Designing a minibinder against a Pseudomonas DUF6957 domain-containing protein

Target sequence: MVCPSESELLEGNSLELEGRTHSGLEAVGMVTERFPHKPYCLVEQWTIFRADLTPEEVTKVHAAGHLPLFLFAHKVVEDSRGRFQVGDWVRSSMCLTFDDGVMFETKNTIYVLMGPGHEQIASLNTIFSFF

Starting binder sequence: SKDEEVFKKTIKRQEKVLKLFKKAGSKSEHKFKLALASAFSKAYLEVKGYKELTREEQLSLLIESPPKASKELKKKNKKLQKKLLKKFRKANQ

Structure prediction before any mutation:
């Protein structure tokens, strides 16, 4: 029996993004300058999911101070607090800011997107399935 | 235990993911890894009773905070995913 979220992920359109190539030292310098008081996590092989929401739902998300974006990454490069081992996968909570396409801010973590990745629209049910 | 139940369901779901991707002829490791992660999380959500949430309830939980799987469960899942990825690569030779 085919599960809808797995089929959506198999068949879904994803946009490949070149991203940015920077050294780990360069990335840490950028994130600590911009966000000196929040933990950071350098990640590779990332995907940004944009939740497919109604306009009313987007308004609720914005009113809560969020963007309807979520990050999933297959490879942690470095975590400032040692919460994840190198090579672990991570999934983020809902985005707070993502202005520059590199630093993905959430409530408790700044994820720094290293190298190429993907962007994809996904149903709320599919995004919830990473929960 | 509930963690044991989650892992048993994860095995079942992730094996179905492998069959799905093989049947579709997909070569995308990126999509396969995402589908495996989804399968693990769905097994977790099912055991913890989140299966029947409304759209509004799902959105509220995504805004507030996700629940956490234990480190031991995540380690077991990581080992399983590595094994399945090897099978996927072999099937695409």

All structures and binding outcomes here are computed predictions, and none has been measured in an experiment.

Q: What does H30L/P66F, in the binder's helix 2 and the loop after helix 3, do to the starting design?

A: The variant is predicted to bind far more weakly. H30 lies against target T47 and H118, whereas leucine meets H74 instead, and binder K31 loses its hydrogen bonds to the target backbone. F66 adds target F128 to proline's contact with F131. Either replacement could be responsible, and neither is kept.

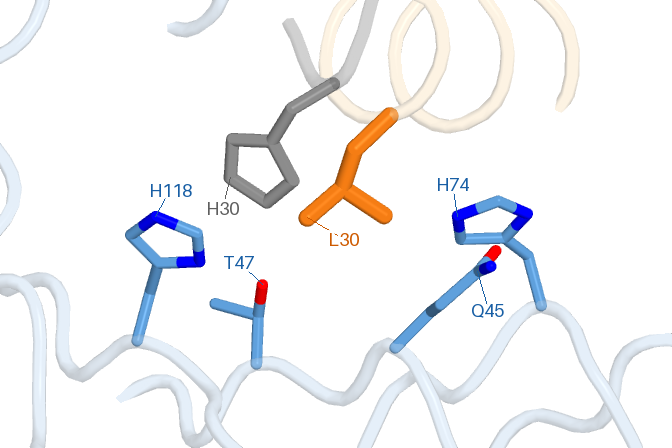
H30L with target Q45, T47, H74 and H118; close-ups show the old side chain in gray, the new in orange and target residues in blue. The close-ups each come from a single predicted structure, whose polar contacts are dashed; only those that persist from model to model count as bonds in the text.

Q: How does K33R/L34F, both in helix 2, fare?

A: Predicted affinity is lower, so the starting design stays. Arginine rests against target H74, as lysine does. L34 sits among target F49, F72, H74 and F130, and the bulkier phenylalanine exchanges F130 for T47, perhaps fitting this aromatic patch less comfortably.

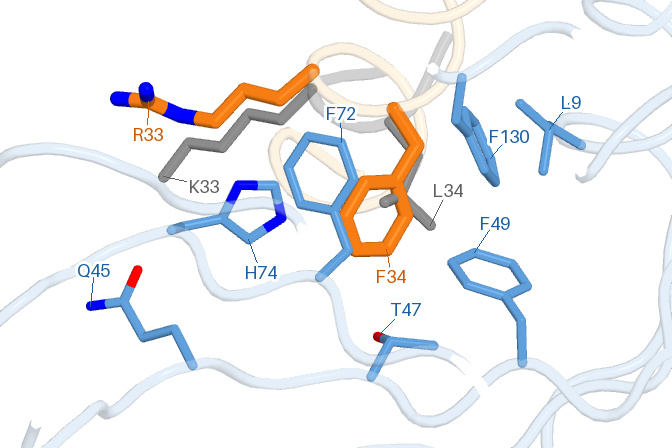
K33R/L34F with target T47, F49, F72, H74 and F130.

Q: What about E64D, in the loop after helix 3?

A: It is predicted to bind more tightly and becomes the running best. Glutamate has no lasting target contact, and aspartate only grazes R91 and S93. Nearby, binder L62 gains a backbone hydrogen bond with target M94, and binder K68 reaches target F84. The shorter acid may help by letting the loop settle differently.

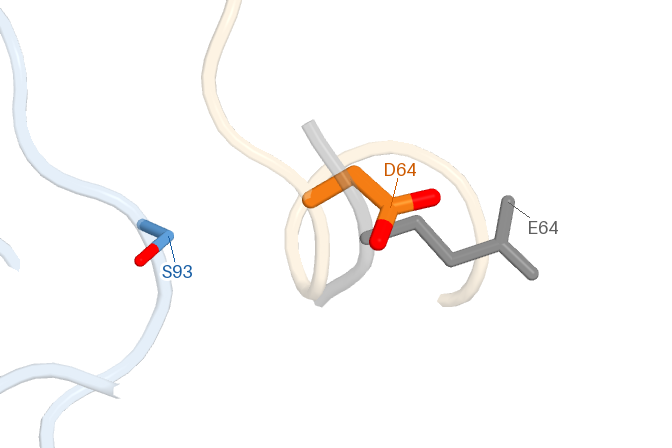
E64D with target S93, the old binder laid onto the new pose.

Q: With D64 in place, what does K33R do alone?

A: It comes out behind in the prediction. Arginine keeps the contact with target H74 and adds a hydrogen bond to Q45, but binder H30 loses its bond to target H118. A new interaction may cost a more useful one nearby.

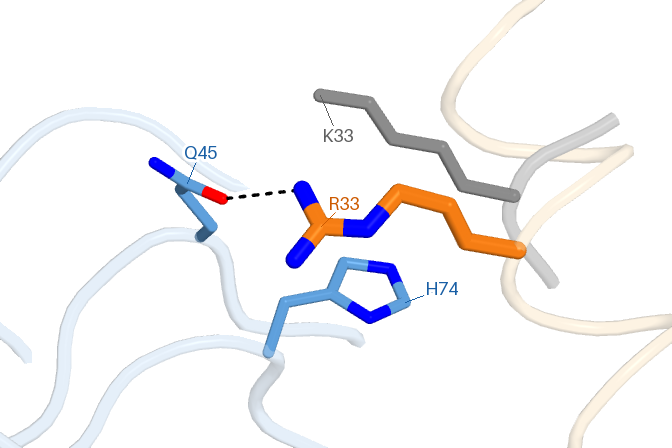
K33R with target Q45 and H74.

Q: What follows from H30Y/L34F, one turn apart in helix 2?

A: Predicted affinity is much lower. Tyrosine hydrogen-bonds to target T47 and H118, where histidine bonds to S14 and H118. F34 again gives up target F130, as does binder A37. Two enlarged side chains may crowd this face of the helix, though their effects cannot be separated.

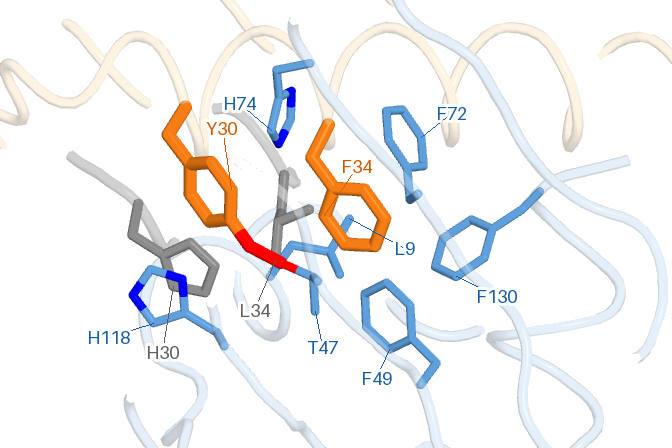
H30Y/L34F with target T47, F49, F72, H118 and F130.

Q: How does F21I/K33H, spanning helices 1 and 2, compare?

A: The pair is predicted to bind worse. Isoleucine retains phenylalanine's contact with target L10, although binder A24 loses its own. H33 stays against target H74 and adds a hydrogen bond to it. Looser packing around target L10 is one possible cause.

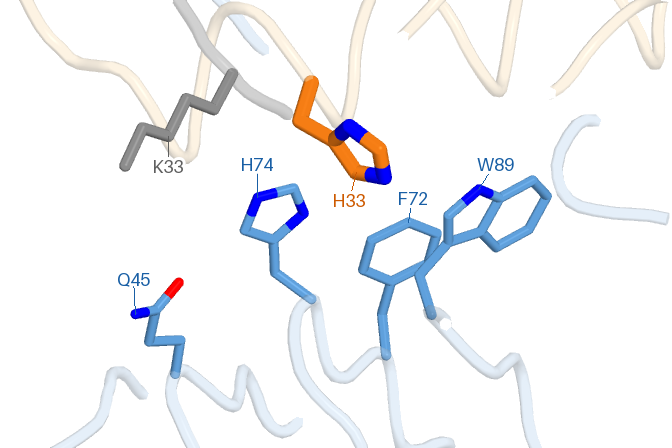
K33H with target Q45, F72, H74 and W89.

Q: What happens with Q58F, in helix 3?

A: It is predicted to be very damaging. Glutamine hydrogen-bonds to target N125 while lying against F128. Phenylalanine keeps only the F128 contact, suggesting that the amide's polar interaction matters here.

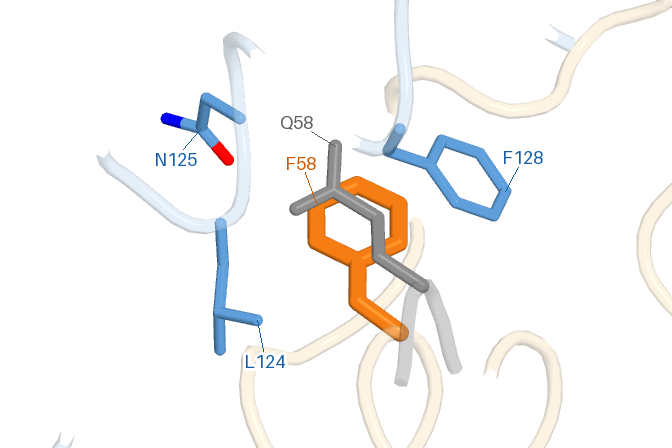
Q58F with target L124, N125 and F128.

Q: And L53P, in the binder loop before helix 3?

A: This variant comes out ahead in the prediction and is carried forward. Both side chains touch target F128, so the local contacts do not explain the gain. Proline may stiffen the loop, and farther away binder S38 recovers a hydrogen bond to target S5.

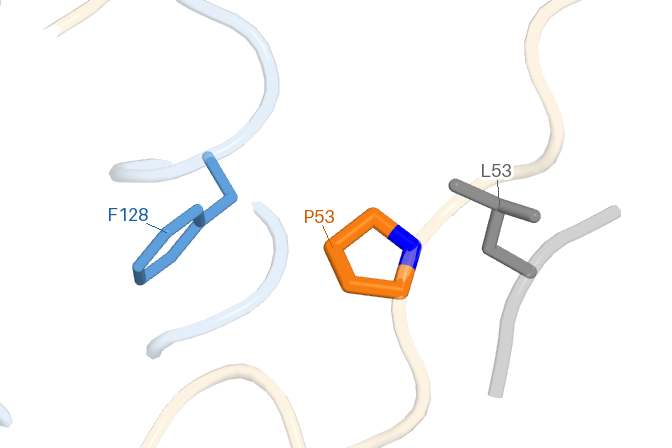
L53P with target F128, the old binder laid onto the new pose.

Q: What is the effect of K31L/P66S, in helix 2 and the loop after helix 3?

A: Predicted affinity is higher, and both replacements join the running best. Leucine gives up lysine's hydrogen bonds to the backbone of target L10 and G12 and only brushes that region. Position 66 leaves target F131 for F84, and serine hydrogen-bonds to the backbone of target W89. Serine can donate such a bond where proline cannot, but this variant alone cannot assign the credit.

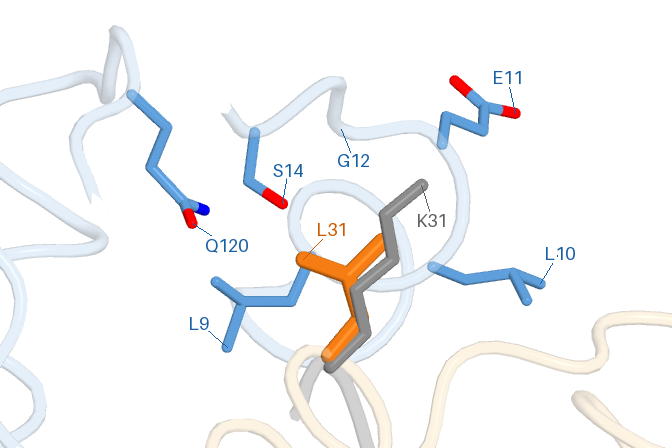
K31L with target L9, L10, G12 and Q120.

Q: Where does A37V/I63G, in the same helix and loop, land?

A: It is predicted to be tolerated, with about the same binding, and is not kept. Valine adds target F72 and W89 to alanine's contact with F130. Glycine preserves the hydrogen bond to target R91, which uses the binder's backbone and needs no side chain.

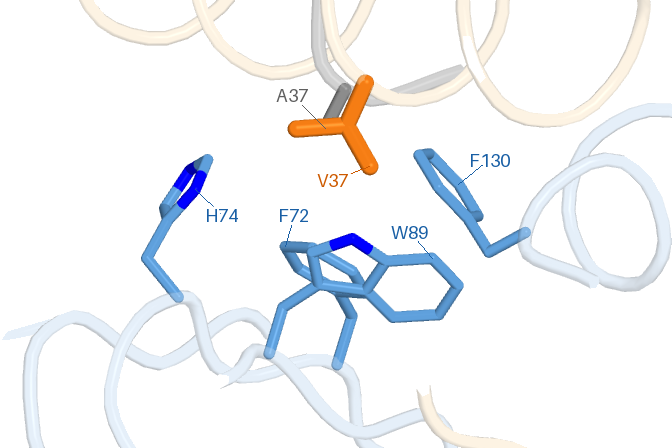
A37V with target F72, H74, W89 and F130.

Q: What does A24M do in helix 1?

A: The variant is predicted to bind much worse. Methionine touches only target L10, just as alanine does, while the distant binder residues L62 and I63 lose their hold on target K107 and R91. The extra bulk may disturb how the binder sits.

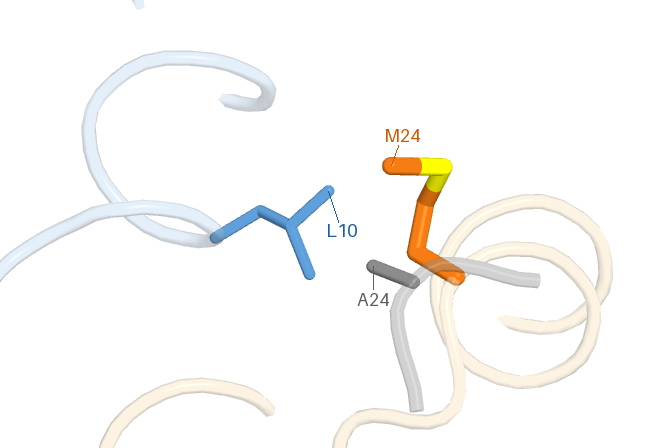
A24M with target L10.

Q: How about L31F/S66D, at two positions already changed?

A: It falls far behind in the prediction. F31 makes fuller contact than leucine, along target L9, L10 and G12 through S14. D66 hydrogen-bonds to target N108 but abandons F84 and W89, and binder I63 loses its bond to target R91. The disturbed loop is a plausible cause, though neither replacement is isolated.

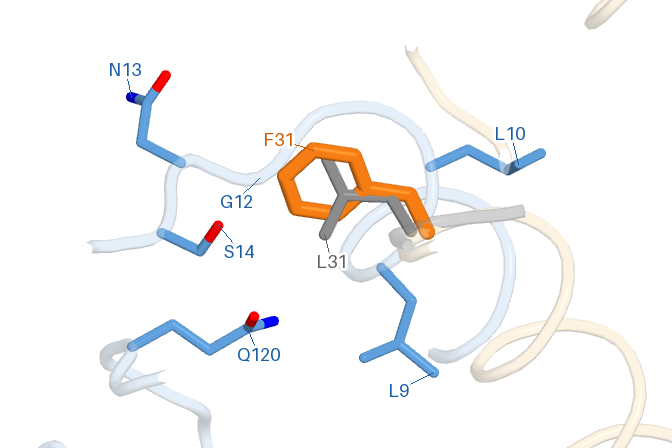
L31F with target L9, L10, G12, N13 and S14.

Q: What if L31K restores the original helix 2 residue?

A: Predicted affinity is about unchanged, and L31 stays. Lysine regains its hydrogen bonds to the backbone of target L10 and G12 without evident benefit, perhaps because water competes for them. This points to P66S as the source of the earlier K31L/P66S gain.

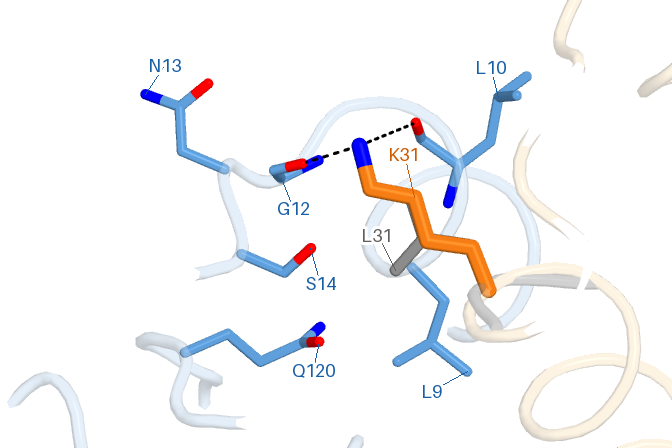
L31K with target L9, L10, G12 and Q120.

Q: How does S26I/S65Q, in the loops after helices 1 and 3, turn out?

A: It is predicted to bind far more weakly. Position 26 only skims the target with either residue. S65 pairs backbone to backbone with target R91 and touches F131, whereas glutamine meets S93 instead. The binder shifts, and helix 1 loses contacts with target E6 and L10. The loop may need a small residue at 65, although I26 could contribute.

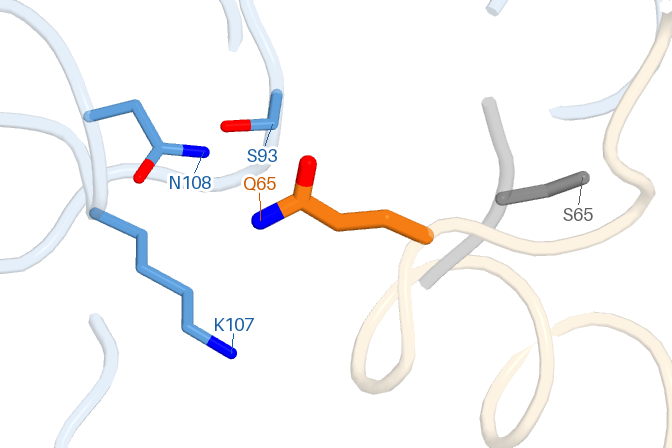
S65Q with target S93, K107 and N108, the old binder laid onto the new pose.

Q: What comes of L61Y, just after helix 3?

A: Predicted affinity is far lower. Both residues lean on target F128, but binder Y50 and L59 lose contact with target F131 and L53, respectively. The larger, more polar ring may unsettle the neighboring hydrophobic packing.

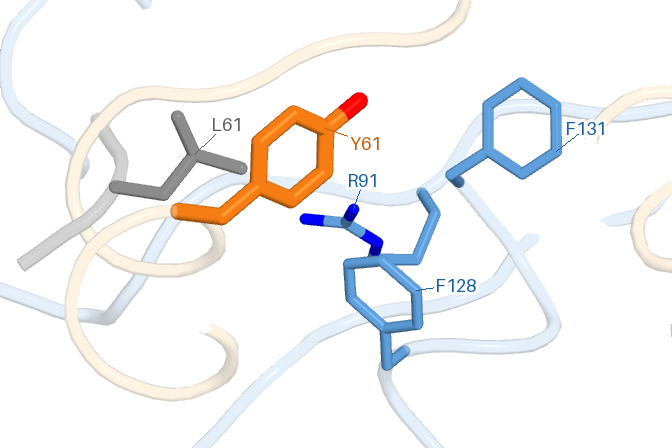
L61Y with target R91, F128 and F131.

Q: How does Q58M fare in helix 3?

A: It is predicted to be strongly damaging. Methionine lies against target L124, N125 and F128 but lacks glutamine's hydrogen bond to N125. Binder H30 also loses its bonds to target H118 and Q120. Together with Q58F, this suggests that nonpolar contact cannot substitute for the amide.

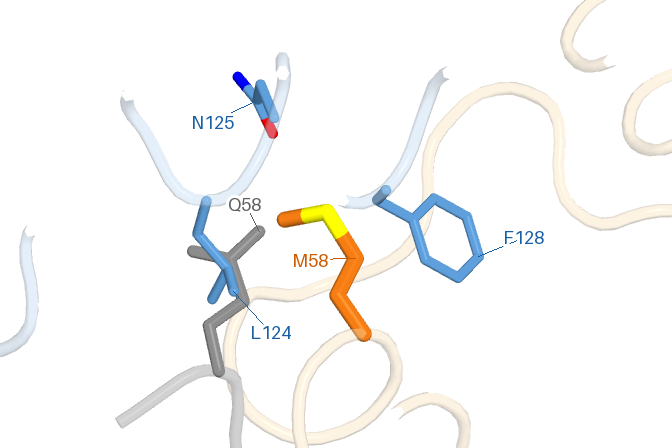
Q58M with target L124, N125 and F128, the old binder laid onto the new pose.

Q: What does L31Y do in helix 2?

A: The variant comes out far behind in the prediction. Where leucine makes only glancing contact, tyrosine presses against target L9 and G12 and hydrogen-bonds to N13 and S14. The binder moves, however, and its R13 and V17 lose target E6. Both variants with a ring at 31 fare poorly, so bulk here may gain local contacts at the expense of the wider fit.

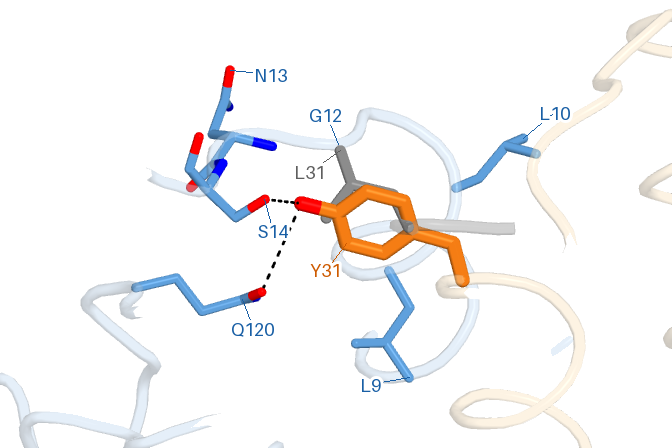
L31Y with target L9, G12, N13 and S14.

Q: What about P67S, in the loop after helix 3?

A: It is predicted to bind more weakly. Proline rests against target D88 and W89, while serine finds no stable partner. The binder shifts, and helix 1 loses contacts with target E6 and L10. Proline's ring probably supplies both packing surface and loop rigidity.

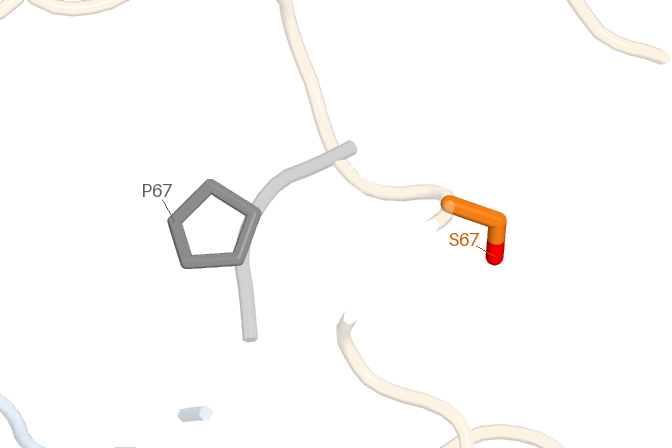
Close-up of the binder replacement P67S.

The best design overall carries K31L/L53P/E64D/P66S. It is predicted to bind far more tightly than the start, and its interface is modelled with confidence.

Final binder sequence: SKDEEVFKKTIKRQEKVLKLFKKAGSKSEHLFKLALASAFSKAYLEVKGYKEPTREEQLSLLIDSSPKASKELKKKNKKLQKKLLKKFRKANQ

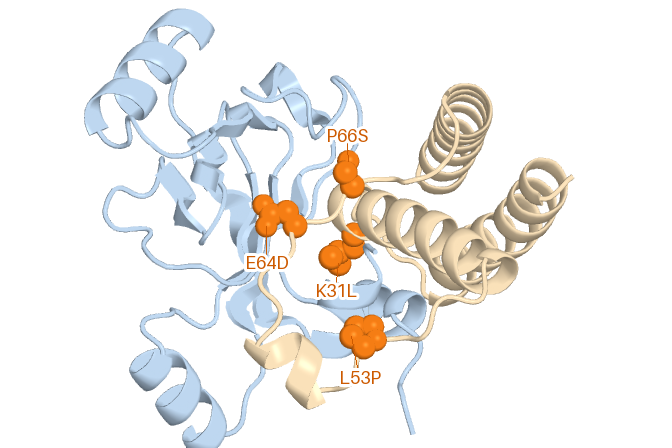
The final complex, with the target in pale blue, the binder in pale orange and side chains that differ from the start as orange spheres.

Against this target, the predictions favor short polar side chains in the binder loop after helix 3, followed by proline. In the final design, D64 hydrogen-bonds to target S93, T109 and Y111, the backbone at 63 and 65 engages target R91, and S66 and P67 hold target W89. Proline is also favored at binder position 53, as is glutamine at 58 for its bond to target N125.

Elsewhere, the predictions favor retaining the hydrophobic fit: binder L20, F21 and A24 around target L10, binder L34 against target F49 and F72, and binder L61 against target F128. Polar contacts accompany these, including binder H30 with target H118, binder S38 and S41 with target S129, and salt bridges from binder R13, R55 and K74 to target E6, E57 and D88, respectively. Binder position 31 accepts leucine or lysine.

The predictions argue against methionine at binder position 24, tyrosine at 31 or 61, arginine at 33, nonpolar residues at 58 and serine at 67. Phenylalanine at 34 and replacements at 30 or 65 also look unfavorable, though they appear only in pairs. Added local contact often comes with losses elsewhere, so judge each replacement across the whole interface.